# Nanobody substitutions against a putative protease from Pseudomonadota

The nanobody covered a surface of this putative protease from Pseudomonadota formed mostly by loops and helix ends, where an acidic loop, hydrophobic side chains and exposed backbone lay close together. All structures and binding outcomes described here were computed, and none was measured.

Target sequence: MTSAIQVLIPVADGFEDMEVVISCDILRRAGLQVVLAGLENGLVTGGRGLRLQPDALFADVADADIDVILLPGGIGGVERMAKHQPLTGLLQERTRQGQIIAAICAAPGMLAAQHLLDGHQVTAYPGTLDPQSRDYTYQENAVVVDGPLITSRGPGTAMDFALTLVELLLGPEKRQETEAPLHRSTPETSPLSATMDNRVSIT

Starting nanobody: QVQLQESGGGLVQAGGSLRLSCAASGSILRMNRLGWYRQAPGKQRELVAVIELNLPKYADSVKGRFTISRDNAKNTVYLQMDSLRPEDTAVYYCNAGRGLTLVNAYWGQGTQVTVSS

Numbering is sequential along each chain and follows no antibody scheme. Initially, binder Arg30 and Arg98 faced target Asp65 and Asp67, binder Leu53 lay against target Ile100 and Leu168, and CDR3 ran past target Gln97 and Gly98. Each design was made from the best one so far, called the parent.

## 1. S27N

The first design examined S27N, which left predicted binding about the same. In CDR1, Ser27 had only grazed target Thr2, and asparagine found no steady contact, suggesting a peripheral position. The starting design remained the parent.

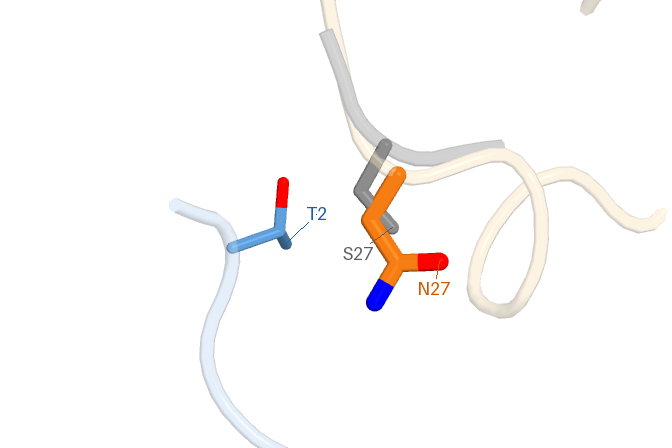
S27N beside target Thr2, with the old side chain gray, the new one orange and the target blue. Here and below, any dashes link polar atoms that lie close in one sampled model; some don't hold up in repeat predictions, and the text doesn't count them.

## 2. R98M

Next to the parent, the R98M variant was predicted to bind far worse. In CDR3, Arg98 had formed salt bridges with target Asp65 and Asp67. Methionine is long but uncharged, so losing that pairing probably explained why the variant could not be placed reliably on the target.

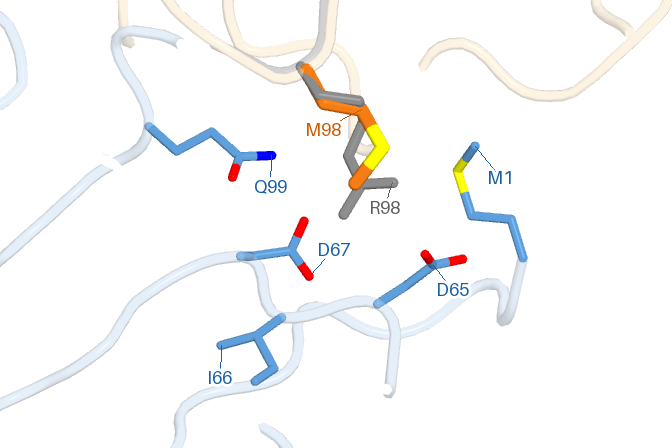
R98M with target Met1, Asp65, Ile66, Asp67 and Gln99.

## 3. L53Q and R98K

With L53Q and R98K applied, expected binding fell sharply, and no dependable pose emerged. Glutamine put a polar group where leucine had met target Ile100 and Leu168. Lysine kept the charge suited to the aspartates but lacked arginine's forked hydrogen-bonding tip. Either could have been responsible.

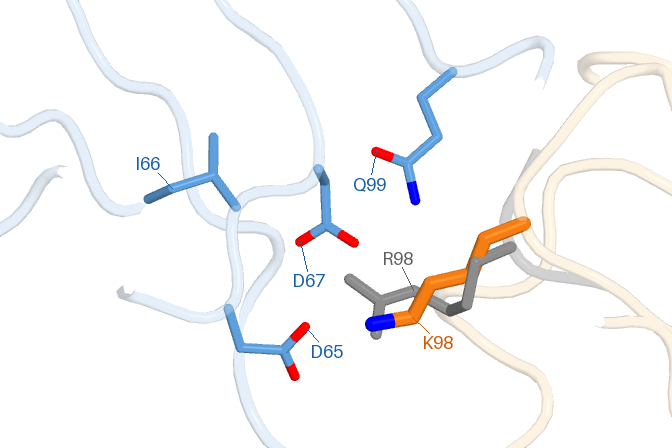
R98K, overlaid on the parent's pose, with target Asp65, Ile66, Asp67 and Gln99.

## 4. L55R and V103M

This design paired L55R with V103M, and predicted binding improved. In CDR2, Arg55 brushed target Leu168 just as leucine had. In CDR3, Val103 had rested on target Gln97, while the longer, flexible methionine also reached Arg96. Binder Thr101 stopped packing against Gln97. Neither substitution could be credited alone, and both were carried forward in the new parent.

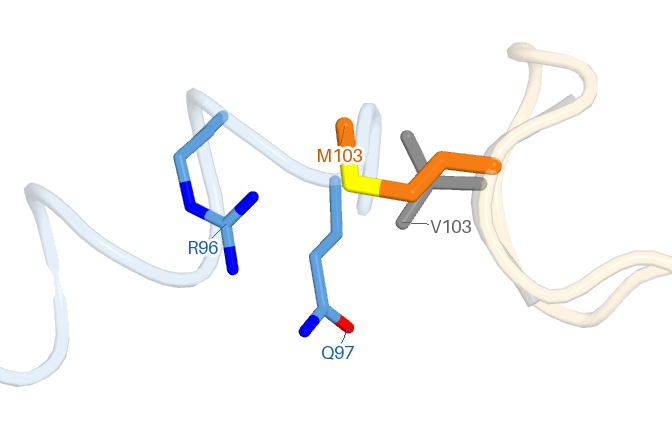
V103M with target Arg96 and Gln97.

## 5. L100V and M103I

Compared with its parent, the variant bearing L100V and M103I was modelled as a weaker binder. Val100 kept leucine's backbone hydrogen bond to target Gly98 and its contact with Gly147 and Pro148. Binder Ile103 still touched target Gln97 but missed Arg96. Shorter reach at either position may have mattered, and both substitutions were dropped.

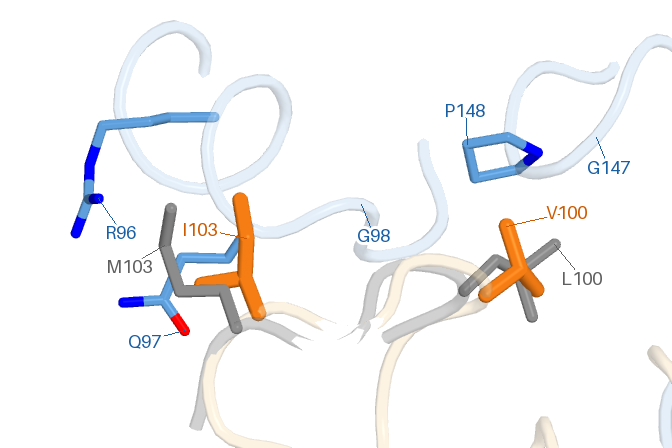
L100V and M103I with target Arg96, Gln97, Gly98, Gly147 and Pro148.

## 6. R30W and G99S

With R30W and G99S in place, computed binding was greatly reduced, leaving the pose uncertain. Arg30 had lain against target Ile5, bonded to the Asp65 backbone and formed salt bridges with Asp65 and Asp67. Neutral tryptophan could not replace that charge, although serine may also have disturbed CDR3, where Gly99 had skimmed the target.

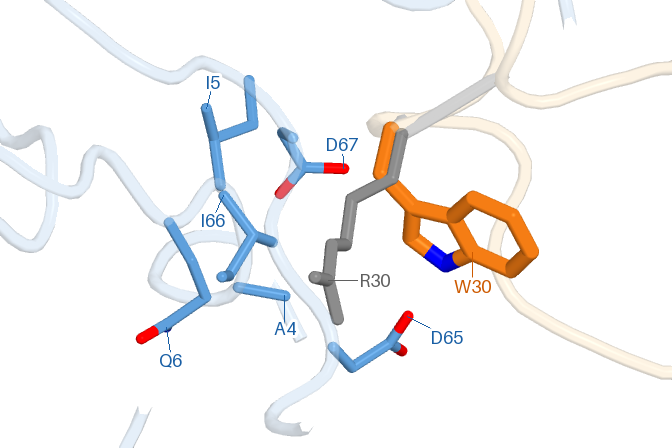
R30W, overlaid on the parent's pose, with target Ile5, Asp65, Asp67 and their neighbours.

## 7. L100S

Here L100S was examined, and it diminished predicted binding. Serine retained the backbone hydrogen bond to target Gly98 and the contact with Pro148, but lost Gly147, while binder Met103 slipped off target Gln97. Since the backbone bond survived, leucine's nonpolar bulk seemed to make its own contribution. Leucine stayed.

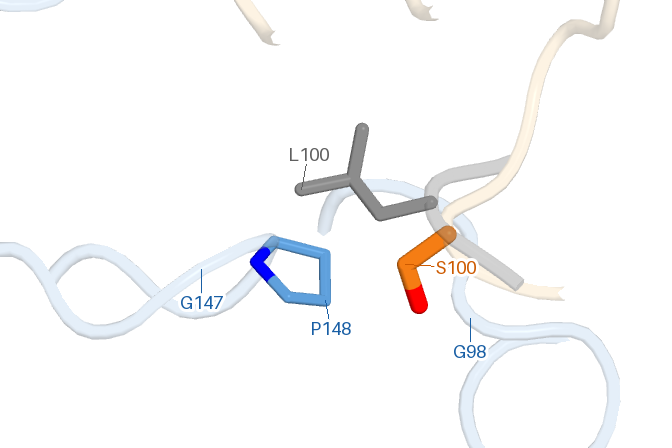
L100S with target Gly98, Gly147 and Pro148.

## 8. L53V and G99D

Against the parent, the design with L53V and G99D was expected to bind much more weakly. Its placement was unresolved. Valine may have been too short to fill leucine's place against target Ile100 and Leu168, or aspartate may have been unwelcome beside binder Arg98, close to the acidic loop.

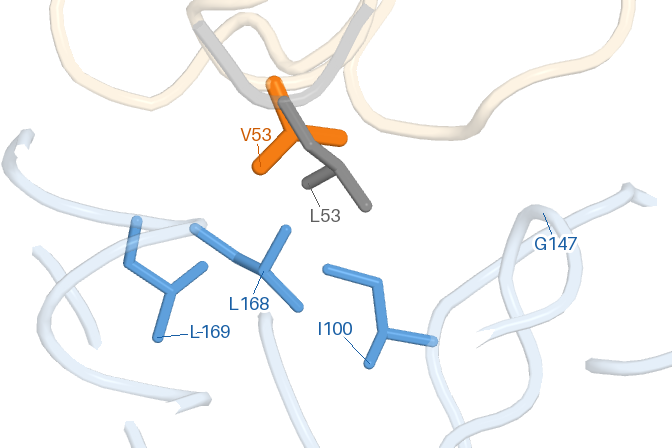
L53V, overlaid on the parent's pose, with target Ile100, Gly147, Leu168 and Leu169.

## 9. R30L and L100R

Once R30L and L100R were applied, predicted binding dropped steeply, with no trustworthy pose. The first removed a charged partner of target Asp65 and Asp67, and the second put charge where leucine had covered Gly147 and Pro148. Both were plausible mismatches, but their effects could not be separated.

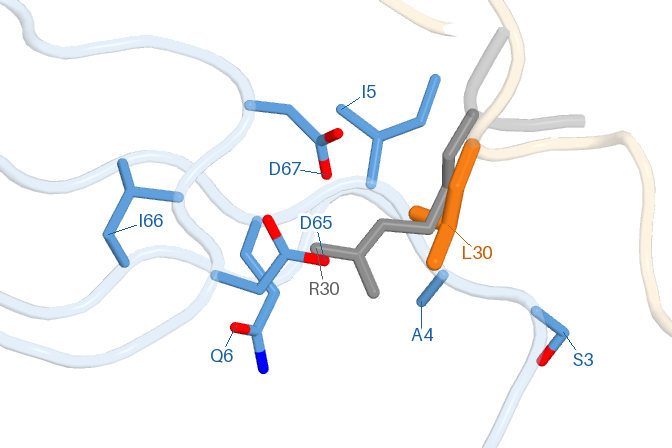
R30L with target Ile5, Asp65, Asp67 and nearby residues.

## 10. R55S

This design tested R55S, which weakened modelled binding. Arginine had touched target Leu168 only lightly, and serine made no lasting contact. The result favored keeping Arg55, although so faint a contact hardly explained why.

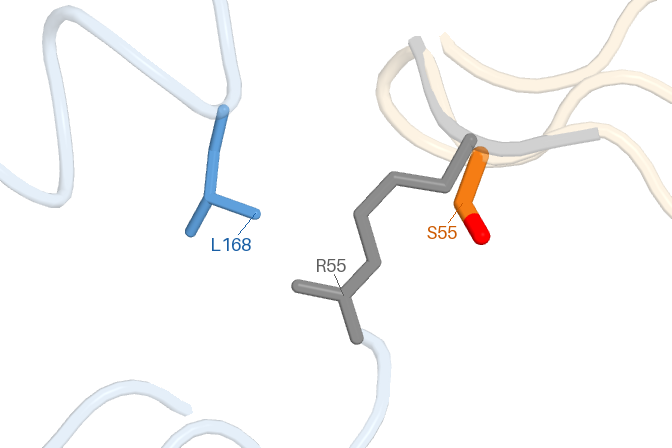
R55S with target Leu168.

## 11. R30T and N32D

Relative to the parent, the variant with R30T and N32D was predicted to bind far worse, and could not be positioned with confidence. Threonine could not supply Arg30's salt bridges. Aspartate introduced negative charge where Asn32 had grazed hydrophobic target Ile100 and Leu169. Together they made CDR1 more negative, probably a poor match for the acidic loop.

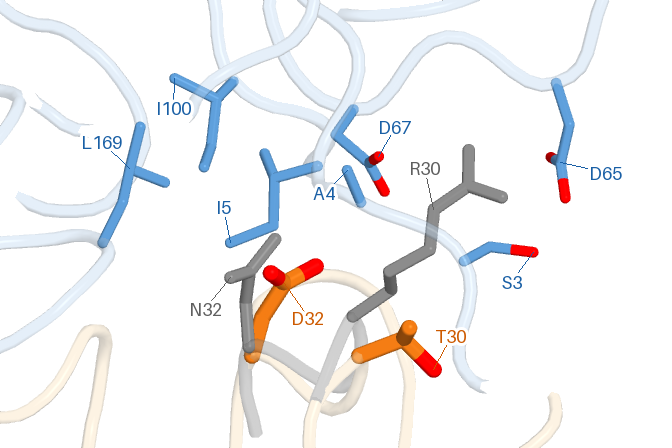
R30T and N32D with target residues including Ile5, Asp65, Asp67, Ile100 and Leu169.

## 12. L53A

With L53A alone, expected binding was severely reduced and the pose became unreliable. Alanine's methyl group presumably left a gap where leucine had fitted against target Ile100 and Leu168. This isolated CDR2 position 53 as important and suggested that it needed bulk as well as nonpolar character.

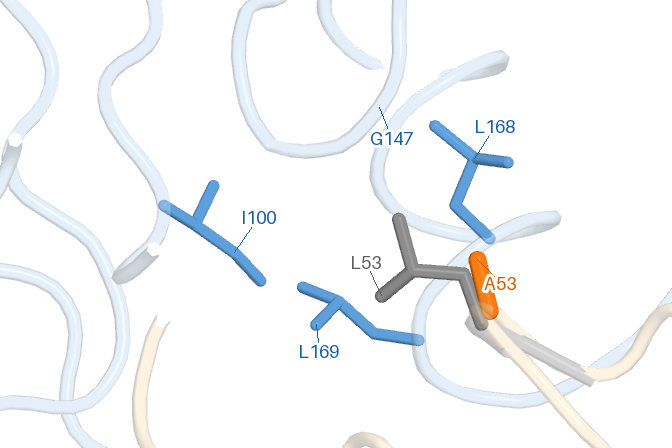
L53A, overlaid on the parent's pose, with target Ile100, Gly147, Leu168 and Leu169.

## 13. R98H

Next came R98H, which greatly diminished predicted binding and gave no convincing pose. Histidine is shorter than arginine and mostly uncharged at neutral pH. Like methionine, it probably could not sustain the salt bridges to target Asp65 and Asp67.

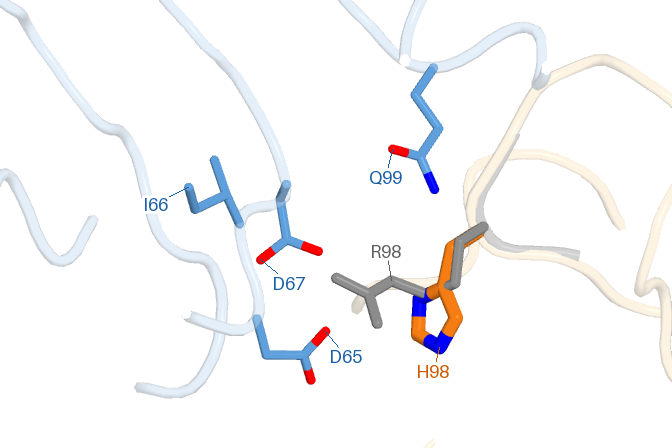
R98H, overlaid on the parent's pose, with target Asp65, Ile66, Asp67 and Gln99.

## 14. N32F

Next to the parent, still design 4, the N32F variant was predicted to bind better. Asparagine had merely skirted target Ile100 and Leu169. Phenylalanine settled against both and reached Ile5 and Asp67, apparently filling a largely hydrophobic patch that the small amide had left open. Binder Arg30 also gained a hydrogen bond to the target Thr2 backbone. This design became the parent.

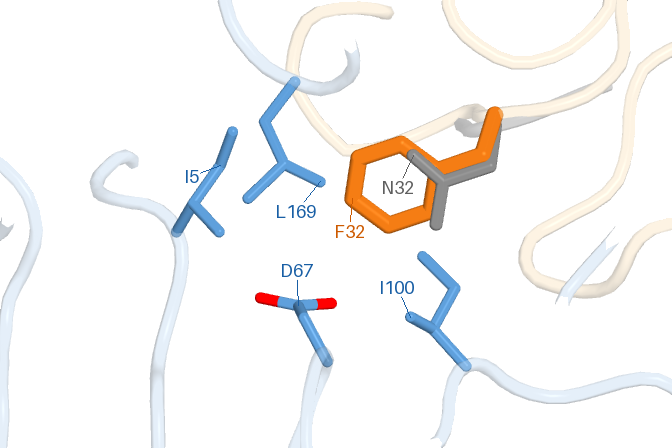
N32F with target Ile5, Asp67, Ile100 and Leu169.

## 15. R55K and G99L

With R55K and G99L introduced, computed binding declined. In this parent Arg55 rested against target Leu168, a contact lysine did not hold. Binder Leu99, like glycine, only skimmed target Gln97, Gly98 and Gln99. Elsewhere, binder Leu53 lost target Ile100, and binder Leu100 lost its backbone bond to target Gly98. The loops may have shifted, and neither substitution was kept.

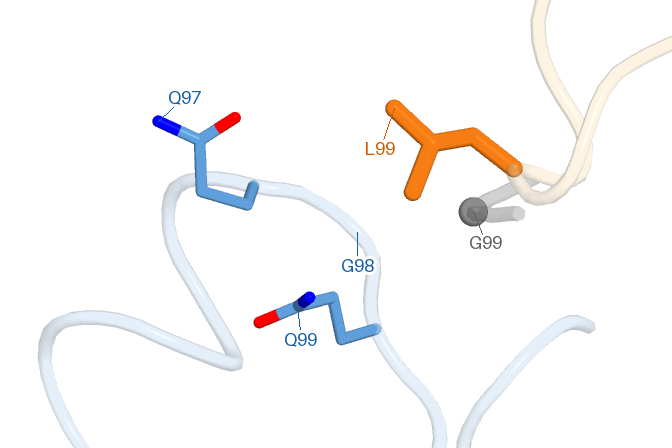
G99L with target Gln97, Gly98 and Gln99.

## 16. F32S and L53I

This design combined F32S and L53I, which lowered predicted binding. Ser32 lost all the ring's contacts, whereas Ile53 still met target Ile100 and Leu168. Binder Leu29 and Arg30 came away from target Ile5, and new backbone bonds from binder Leu100 and Thr101 to target Gln97 did not compensate. The contacts pointed toward the missing ring, without excluding a cost from isoleucine.

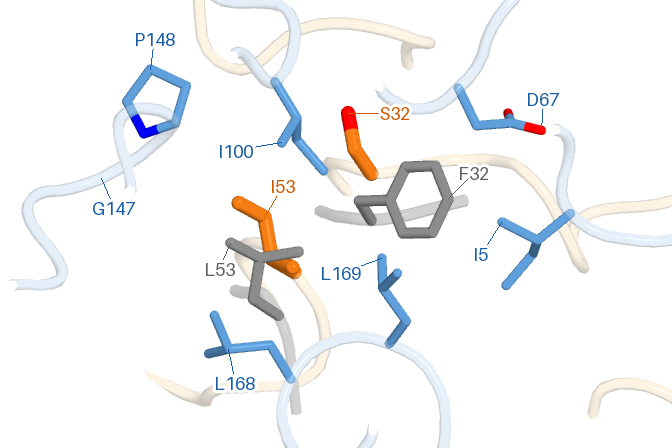
L53I and F32S with target residues including Ile5, Asp67, Ile100, Leu168 and Leu169.

## What the predictions favored

Design 14, carrying N32F, L55R and V103M, was the best overall. It was predicted to bind far better than the starting nanobody, with moderate confidence in its modelled interface.

Final sequence: QVQLQESGGGLVQAGGSLRLSCAASGSILRMFRLGWYRQAPGKQRELVAVIELNRPKYADSVKGRFTISRDNAKNTVYLQMDSLRPEDTAVYYCNAGRGLTLMNAYWGQGTQVTVSS

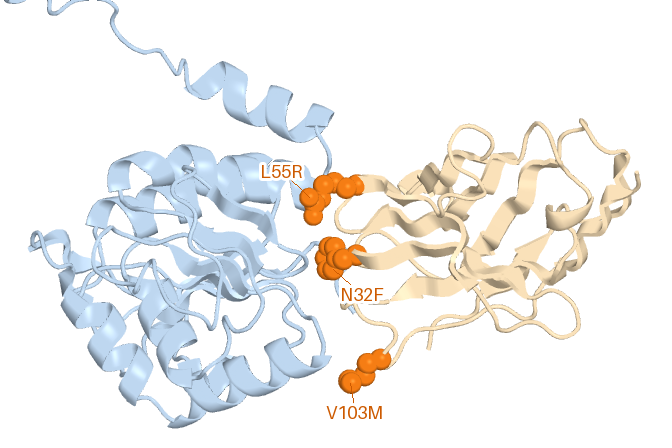
The final complex, with the target pale blue, the binder pale orange and the side chains changed by N32F, L55R and V103M as orange spheres.

The predictions favored arginines at binder positions 30 and 98, paired with target Asp65 and Asp67. Beside them, they favored hydrophobic bulk, with binder Phe32 and Leu53 covering target Ile5, Ile100, Leu168 and Leu169. Binder Leu100 combined a backbone bond with nonpolar packing. Arg55 outperformed serine, while the case for Met103 rested on paired substitutions. Binder Asn54 and Thr101 bonded to target backbone but were never varied.

The clearest changes to avoid were removing the charge at binder position 98 and putting small side chains at 53, 55 or 100. Every design that replaced binder Arg30 or Gly99 also fared worse, though always alongside another substitution.